Side-chain swaps in a minibinder against a viral thioredoxin

A tryptophan on a surface loop was the landmark of this site on the target, a thioredoxin from unclassified Caudoviricetes. The binder was a helical miniprotein of 74 residues. All complexes described here were modeled, and all binding outcomes were predicted from those models rather than measured.

Target sequence: MMKLNDKNFHRALKSQRLVVMFSAAWAGPCNLVRPTYDEASEGLKDKAVFAEFDVDDNPSIPETYGVRALPTFILFEGGVPVTVKAGAIPAEAIKEMVDPPAPTKGKKAKR

Starting binder: SLFDLDPDPKTKEELYDYFARLIDRLFTADAEEVYEFRMLQREAFKRFGFSPEEKRAFRERLAARSREILRRLQ

Folding the sequences together gives this model.
Amino acid sequence: MMKLNDKNFHRALKSQRLVVMFSAAWAGPCNLVRPTYDEASEGLKDKAVFAEFDVDDNPSIPETYGVRALPTFILFEGGVPVTVKAGAIPAEAIKEMVDPPAPTKGKKAKR
Amino acid sequence: SLFDLDPDPKTKEELYDYFARLIDRLFTADAEEVYEFRMLQREAFKRFGFSPEEKRAFRERLAARSREILRRLQ
């Protein structure tokens, strides 16, 4: 798992797709979800770069993205935030951020 | 609020005791309560004159408490 701070965050944003878990080491929900996040990232490393940002390392970057809940997961595409999820979410929700179910619009549209 | 203030801590150790008592409640806290915990911690560090090393040590003590609670829940 890549660890982000103020010195490397903007370089990480150059990734085509980057998922960041904003966290704090003392926050119980972060510690609860971290094993799930680590495991999901291994199965999804071909879909996005996965990283963690400790909000205590720098307050400005979390503020810039409106992060108040911990954990908060943000998907960045081309450096732009496109999806936000908050809380100790299940593995399926993490997966769906970067690998959403295929739309069925072709079949649904005839209805 | 989750964080209605108790007696004013006078020492860094009393400050730790105050925040440590709140750690298990953060497992079920909403976003505003988590943010309040962060802001109170930062204000306390300023008021008590924490060095960068002291901030890291304080946060690691809280993290160890959080991990201990999590271990007991499992």

The tryptophan, target W26, was surrounded by binder L26 from helix 1, V34, F37 and R38 from helix 2, and S66 from helix 3. Helix 2 also lay against a second target loop, running from V67 to P71. Each mutant was made from the running best, initially the starting binder, and compared with it.

Swapping Y to F at position 35, in helix 2, was predicted to be strongly beneficial. The tyrosine had rested only on target R68, whereas the phenylalanine lay along V67, R68, A69 and L70. Binder A31 gained a backbone-to-backbone hydrogen bond with target L70, and binder I23 and V34 reached target W26 and P29, respectively. Binder E32 lost its salt bridge to target R68, and binder R42 left target P59. Removing the hydroxyl probably let the ring settle against a largely nonpolar surface. This mutant became the running best.

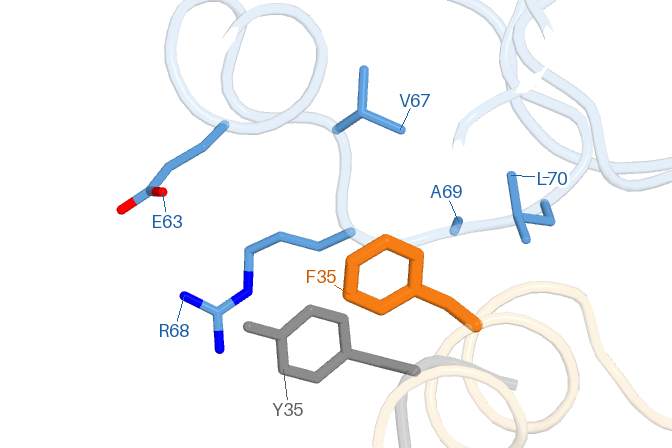
Y to F at position 35, with the old side chain gray, the new one orange, and target E63 and V67 to L70 blue. Throughout, dashed lines are the polar contacts of just the one model drawn; the description keeps to bonds found in a majority of the models.

F to L at position 27, in helix 1, was predicted to be strongly deleterious. Phenylalanine had spanned target G28 and L32, but leucine reached only G28. The salt bridge to target R68 returned, yet the backbone bond to target L70 and contacts with P29 and V67 disappeared, suggesting that the ring helped seat the whole binder.

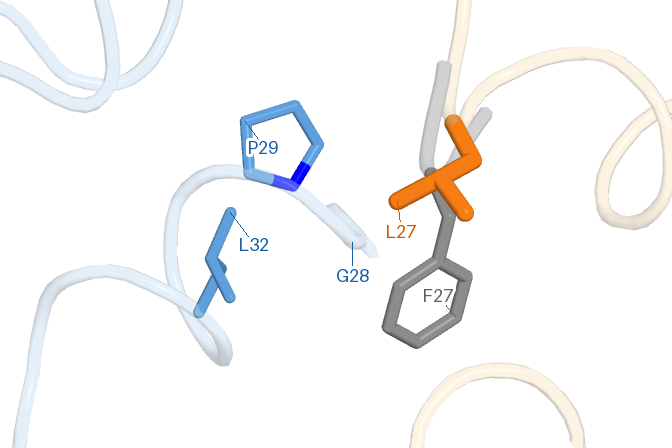
F to L at position 27, beside target G28, P29 and L32.

A strongly deleterious prediction followed A to I at position 31, in helix 2. Alanine had touched target A69 while its backbone bonded to target L70. With isoleucine, the binder could not be placed reliably. Backbones that close together probably left little room for a branched side chain.

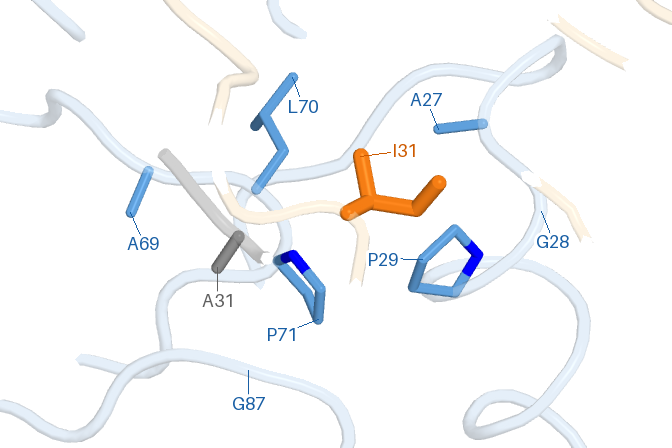
A to I at position 31, overlaid on the earlier pose near target P29, A69, L70 and P71.

A to Y at position 31 was also predicted to be strongly deleterious. No trustworthy complex emerged, as would be expected if a large ring could not fit in the alanine's place beside target A69.

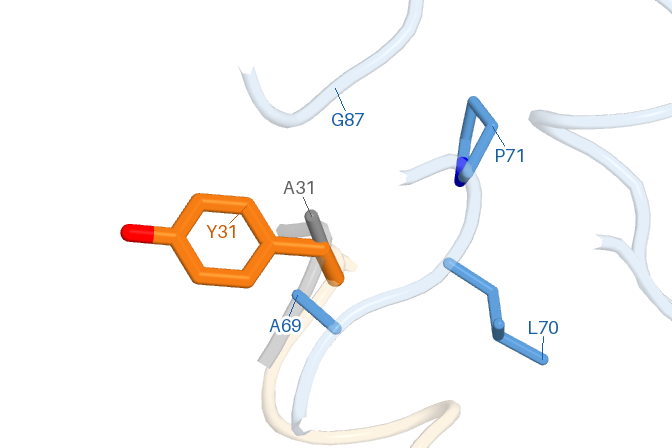
A to Y at position 31, with target A69, L70, P71 and G87.

For F to I at position 35, the prediction was strongly deleterious. Isoleucine kept target R68 and A69 but missed V67 and L70, and the hydrogen bonds from binder A31 to target L70 and from binder R38 to target V55 were lost. Being hydrophobic was apparently not enough without the ring's reach and flat face.

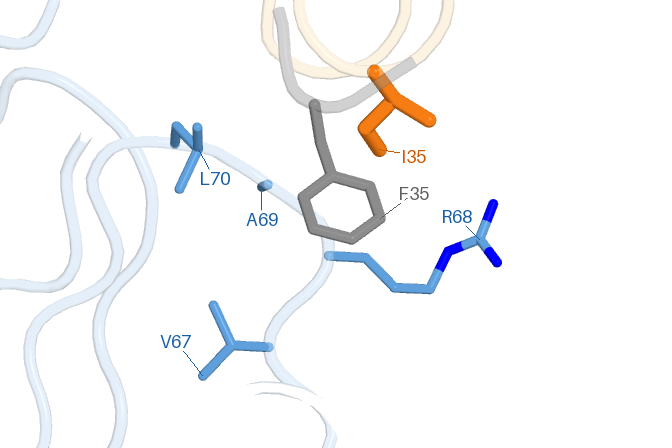
F to I at position 35, against target V67, R68, A69 and L70.

Two helix 2 swaps, V to T at position 34 and Q to M at position 41, were together predicted to be deleterious. Valine had touched target A27, P29 and L70; threonine kept only L70 and hydrogen-bonded to its backbone, while binder A31 lost its own bond there. Methionine met target W26 much as glutamine had. The new polar contact may have been a poor trade, though the effects of the swaps could not be separated.

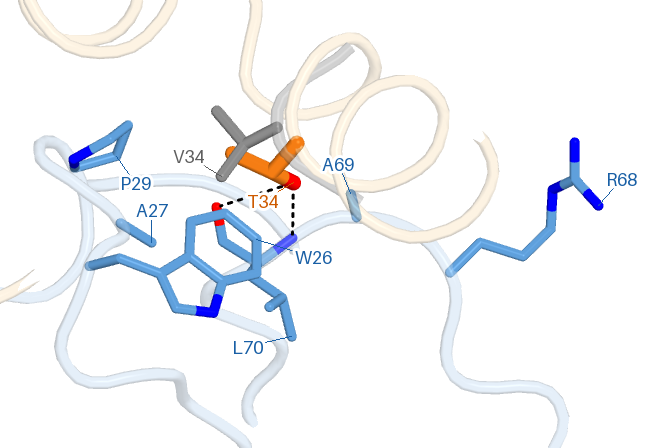
V to T at position 34, among target W26, A27, P29 and L70.

L to R at position 26 with L to F at position 62 was predicted to be strongly deleterious. Binder L26 had leaned on target W26, which L62 in helix 3 only grazed. The mutant had no dependable placement. Either a charge beside the tryptophan or the added bulk could have been responsible.

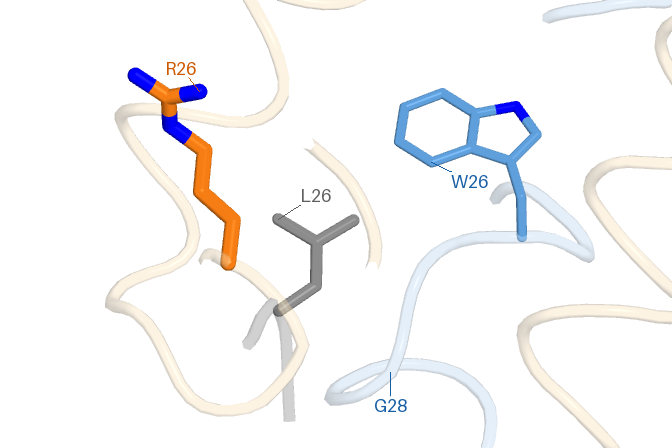
L to R at binder position 26, near target W26 and G28.

Combining A to Q at position 31 with L to F at position 70 gave a strongly deleterious prediction. Glutamine still touched target A69 but lacked the backbone bond to target L70, and binder F35 lost target V67, A69 and L70. In helix 3, the new F70 met target N31 and L32 just as the leucine had. The losses fitted crowding at position 31, without proving it.

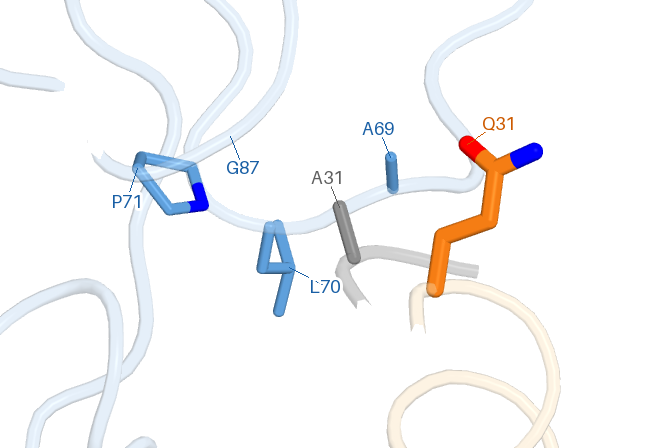
A to Q at position 31, with target A69, L70, P71 and G87.

A to L at position 63, in helix 3, was predicted to be strongly deleterious. Alanine had sat against target A25, and leucine left the binding arrangement uncertain. The helix probably passed too close to the tryptophan loop to accept the larger group.

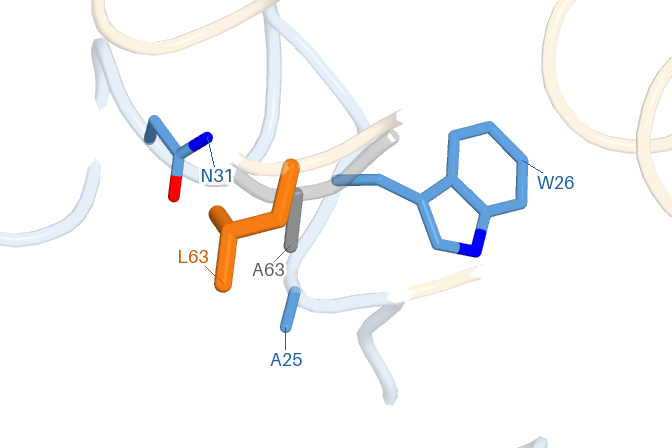
A to L at position 63, beside target A25, W26 and N31.

A to S at position 31 was predicted to be neutral. Serine gave up the contact with target A69 but preserved the backbone bond to target L70, suggesting that staying small enough for that bond mattered more than the contact. The running best kept its alanine.

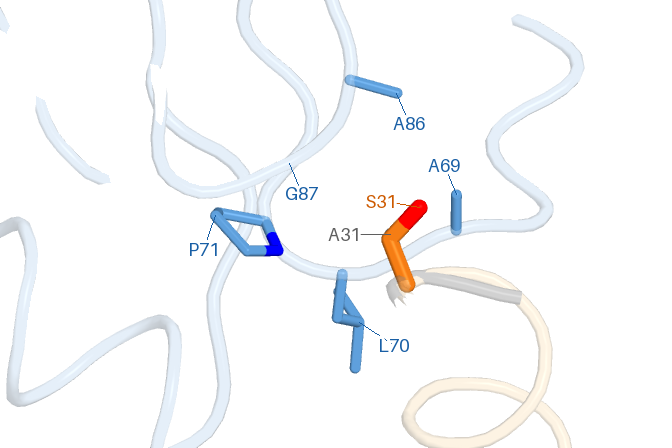
A to S at position 31, with target A69, L70, P71, A86 and G87.

The swap of F to Q at position 35 was predicted to be strongly deleterious. Where the ring had covered target V67 through L70, glutamine merely brushed R68. The binder appeared to shift, losing the backbone bond to target L70 while helix 3 made new contacts with target G28 and N31. A flexible, polar amide was presumably a poor match for the surface the ring had occupied.

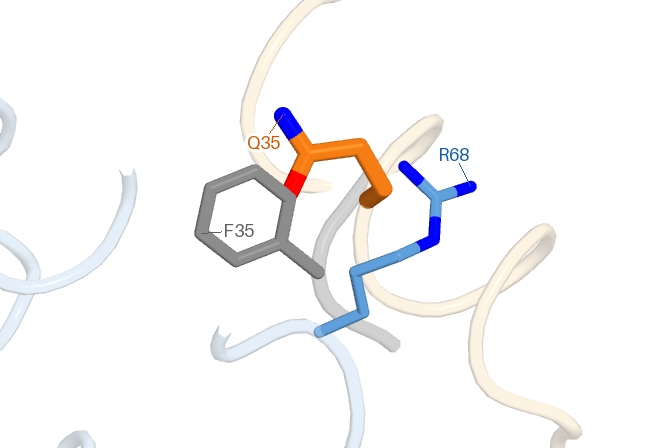
F to Q at position 35 near target R68, with the old binder overlaid on the new pose.

F to I at position 27 plus R to K at position 59 drew a strongly deleterious prediction. Isoleucine only skimmed target G28 and P29 and no longer reached L32. Lysine, in helix 3, retained arginine's contact and salt bridge with target D56. That made the missing ring the likelier cause, in line with the earlier leucine mutant, although neither swap was tested alone.

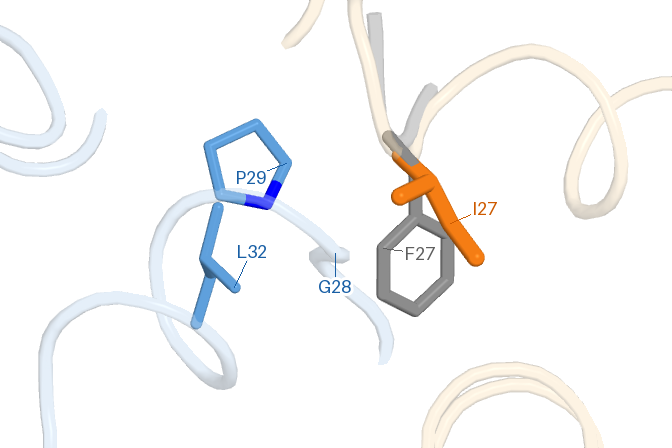
F to I at position 27, beside target G28, P29 and L32.

F to V at position 27, again with R to K at position 59, was likewise predicted to be strongly deleterious. This time there was no reliable complex to inspect. Valine was plausibly too short to bridge target G28 and L32, but a contribution from the lysine could not be excluded.

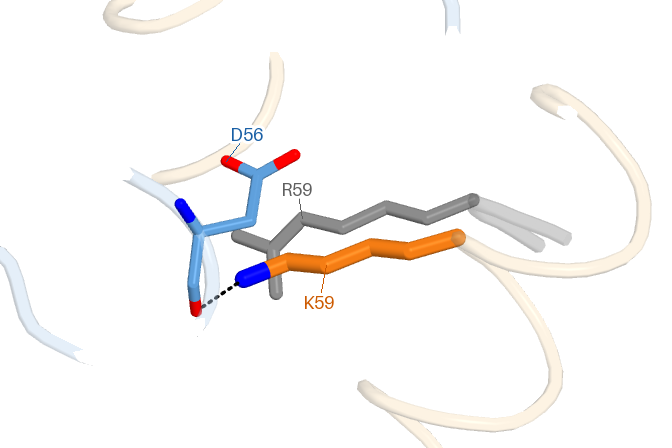
R to K at position 59, next to target D56.

With V to W at position 34, the predicted effect was strongly deleterious. The new side chain kept target A27, P29 and L70 and added W26, which binder L62 also reached. However, binder L26 lost target W26, and binder F35 lost target V67 and A69. The large ring seemed to make its contacts at its neighbors' expense.

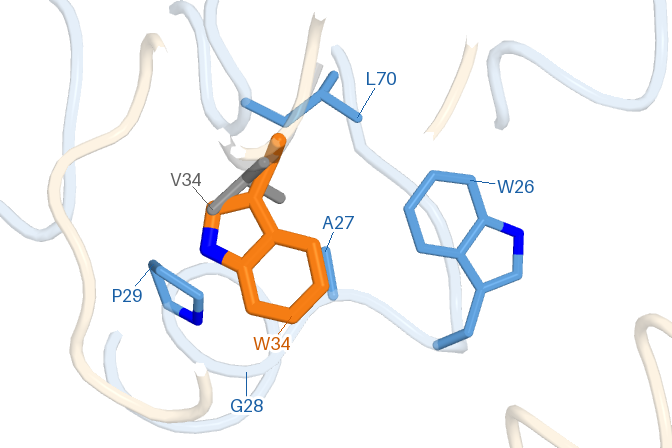
V to W at position 34, among target W26, A27, G28, P29 and L70.

A pair of helix 1 swaps, I to K at position 23 and F to M at position 27, was predicted to be strongly deleterious. Isoleucine had contacted target W26, and phenylalanine target G28 and L32. The mutant could not be positioned with confidence, perhaps because it put a charge near the tryptophan, replaced a rigid ring with a flexible chain, or both.

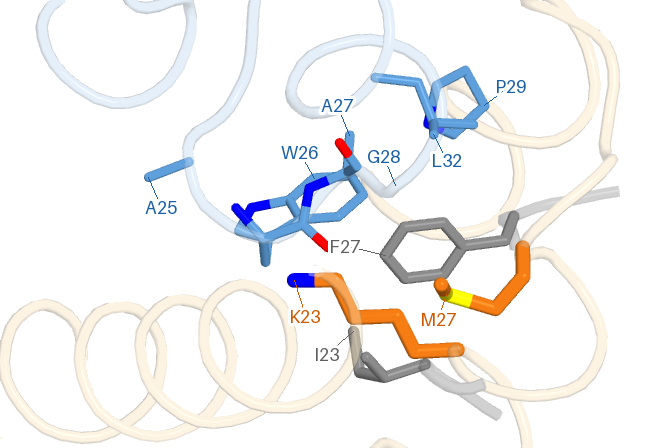
I to K at position 23 and F to M at position 27, overlaid on the earlier pose near target W26, G28 and L32.

I to Y at position 23 together with S to F at position 66 was predicted to be strongly deleterious. Both original residues had touched target W26, and the serine had hydrogen-bonded to its backbone and to target N31. No convincing complex was found. Phenylalanine's side chain could not supply those bonds, and either new ring might have crowded the loop.

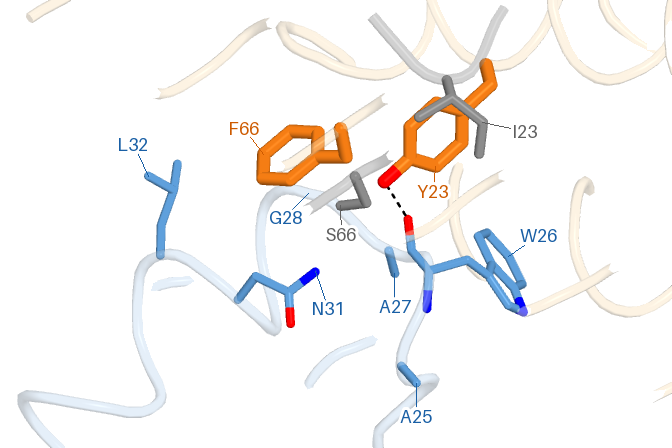
I to Y at position 23 and S to F at position 66, around target W26, G28, N31 and L32.

The prediction for A to G at position 63 with S to Y at position 66 was strongly deleterious. The original pair had fitted against target A25, W26 and N31, whereas the mutant's placement was unresolved. Glycine may have loosened the helix, and tyrosine would probably have held its hydroxyl too far out to replace serine's.

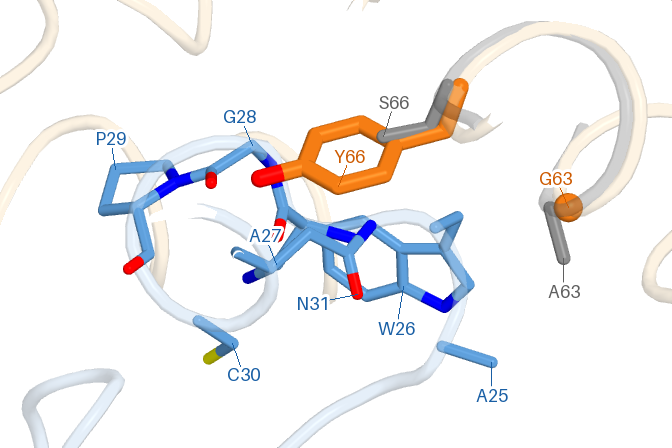
A to G at position 63 and S to Y at position 66, overlaid on the earlier pose near target A25, W26 and N31.

R to Y at position 38 with R to I at position 59 was predicted to be beneficial. In helix 2, tyrosine preserved arginine's contacts with target W26 and V55 and its hydrogen bond to the V55 backbone, and also reached target L70. Isoleucine stayed against target D56, although both arginines' salt bridges to that residue were gone. Binder R42 gained target P59, and binder L62 closed on target W26 as I23 and Q41 left it. Better nonpolar packing may have outweighed the lost charge pairs, but neither swap could be credited alone. This mutant became the running best.

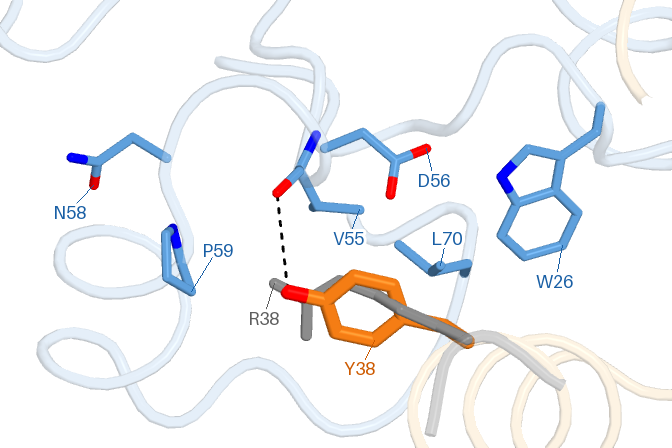
R to Y at position 38, among target W26, V55, D56, P59 and L70.

The best design overall carried Y to F at position 35, R to Y at position 38 and R to I at position 59. Relative to the start, this combination was predicted to be strongly beneficial, and its interface was modeled with confidence.

Final binder: SLFDLDPDPKTKEELYDYFARLIDRLFTADAEEVFEFYMLQREAFKRFGFSPEEKRAFIERLAARSREILRRLQ

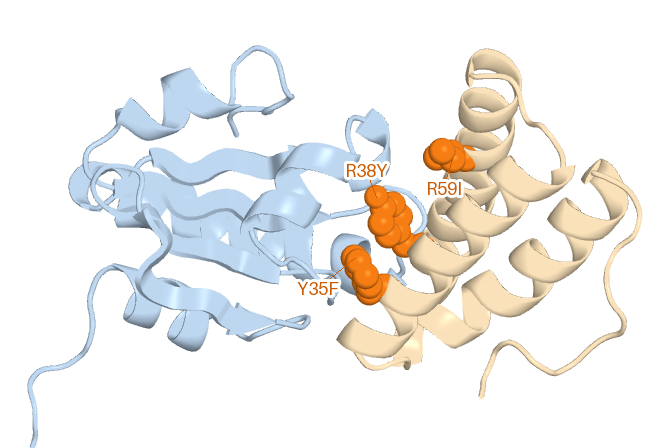
The final complex, with the target pale blue, the binder pale orange and the side chains that differ from the start as orange spheres.

The predictions favored a binder that enclosed target W26 with nonpolar and aromatic side chains, here L26, V34, F37, Y38 and L62. They favored phenylalanine at binder position 35, along target V67 to L70, and at position 27, across target G28 and L32. Where the chains came close, small binder residues fared best: alanine or serine at 31, preserving the backbone bond to target L70, alanine at 63 and, judging only from paired swaps, a hydrogen-bonding serine at 66. Tyrosine at 38 with isoleucine at 59 was preferred to the arginines, so salt bridges to target D56 appeared dispensable. The predictions argued against bulk at binder positions 31, 34 and 63, against giving up either phenylalanine and, less certainly, against large rings at 66 or positive charges at 23 and 26.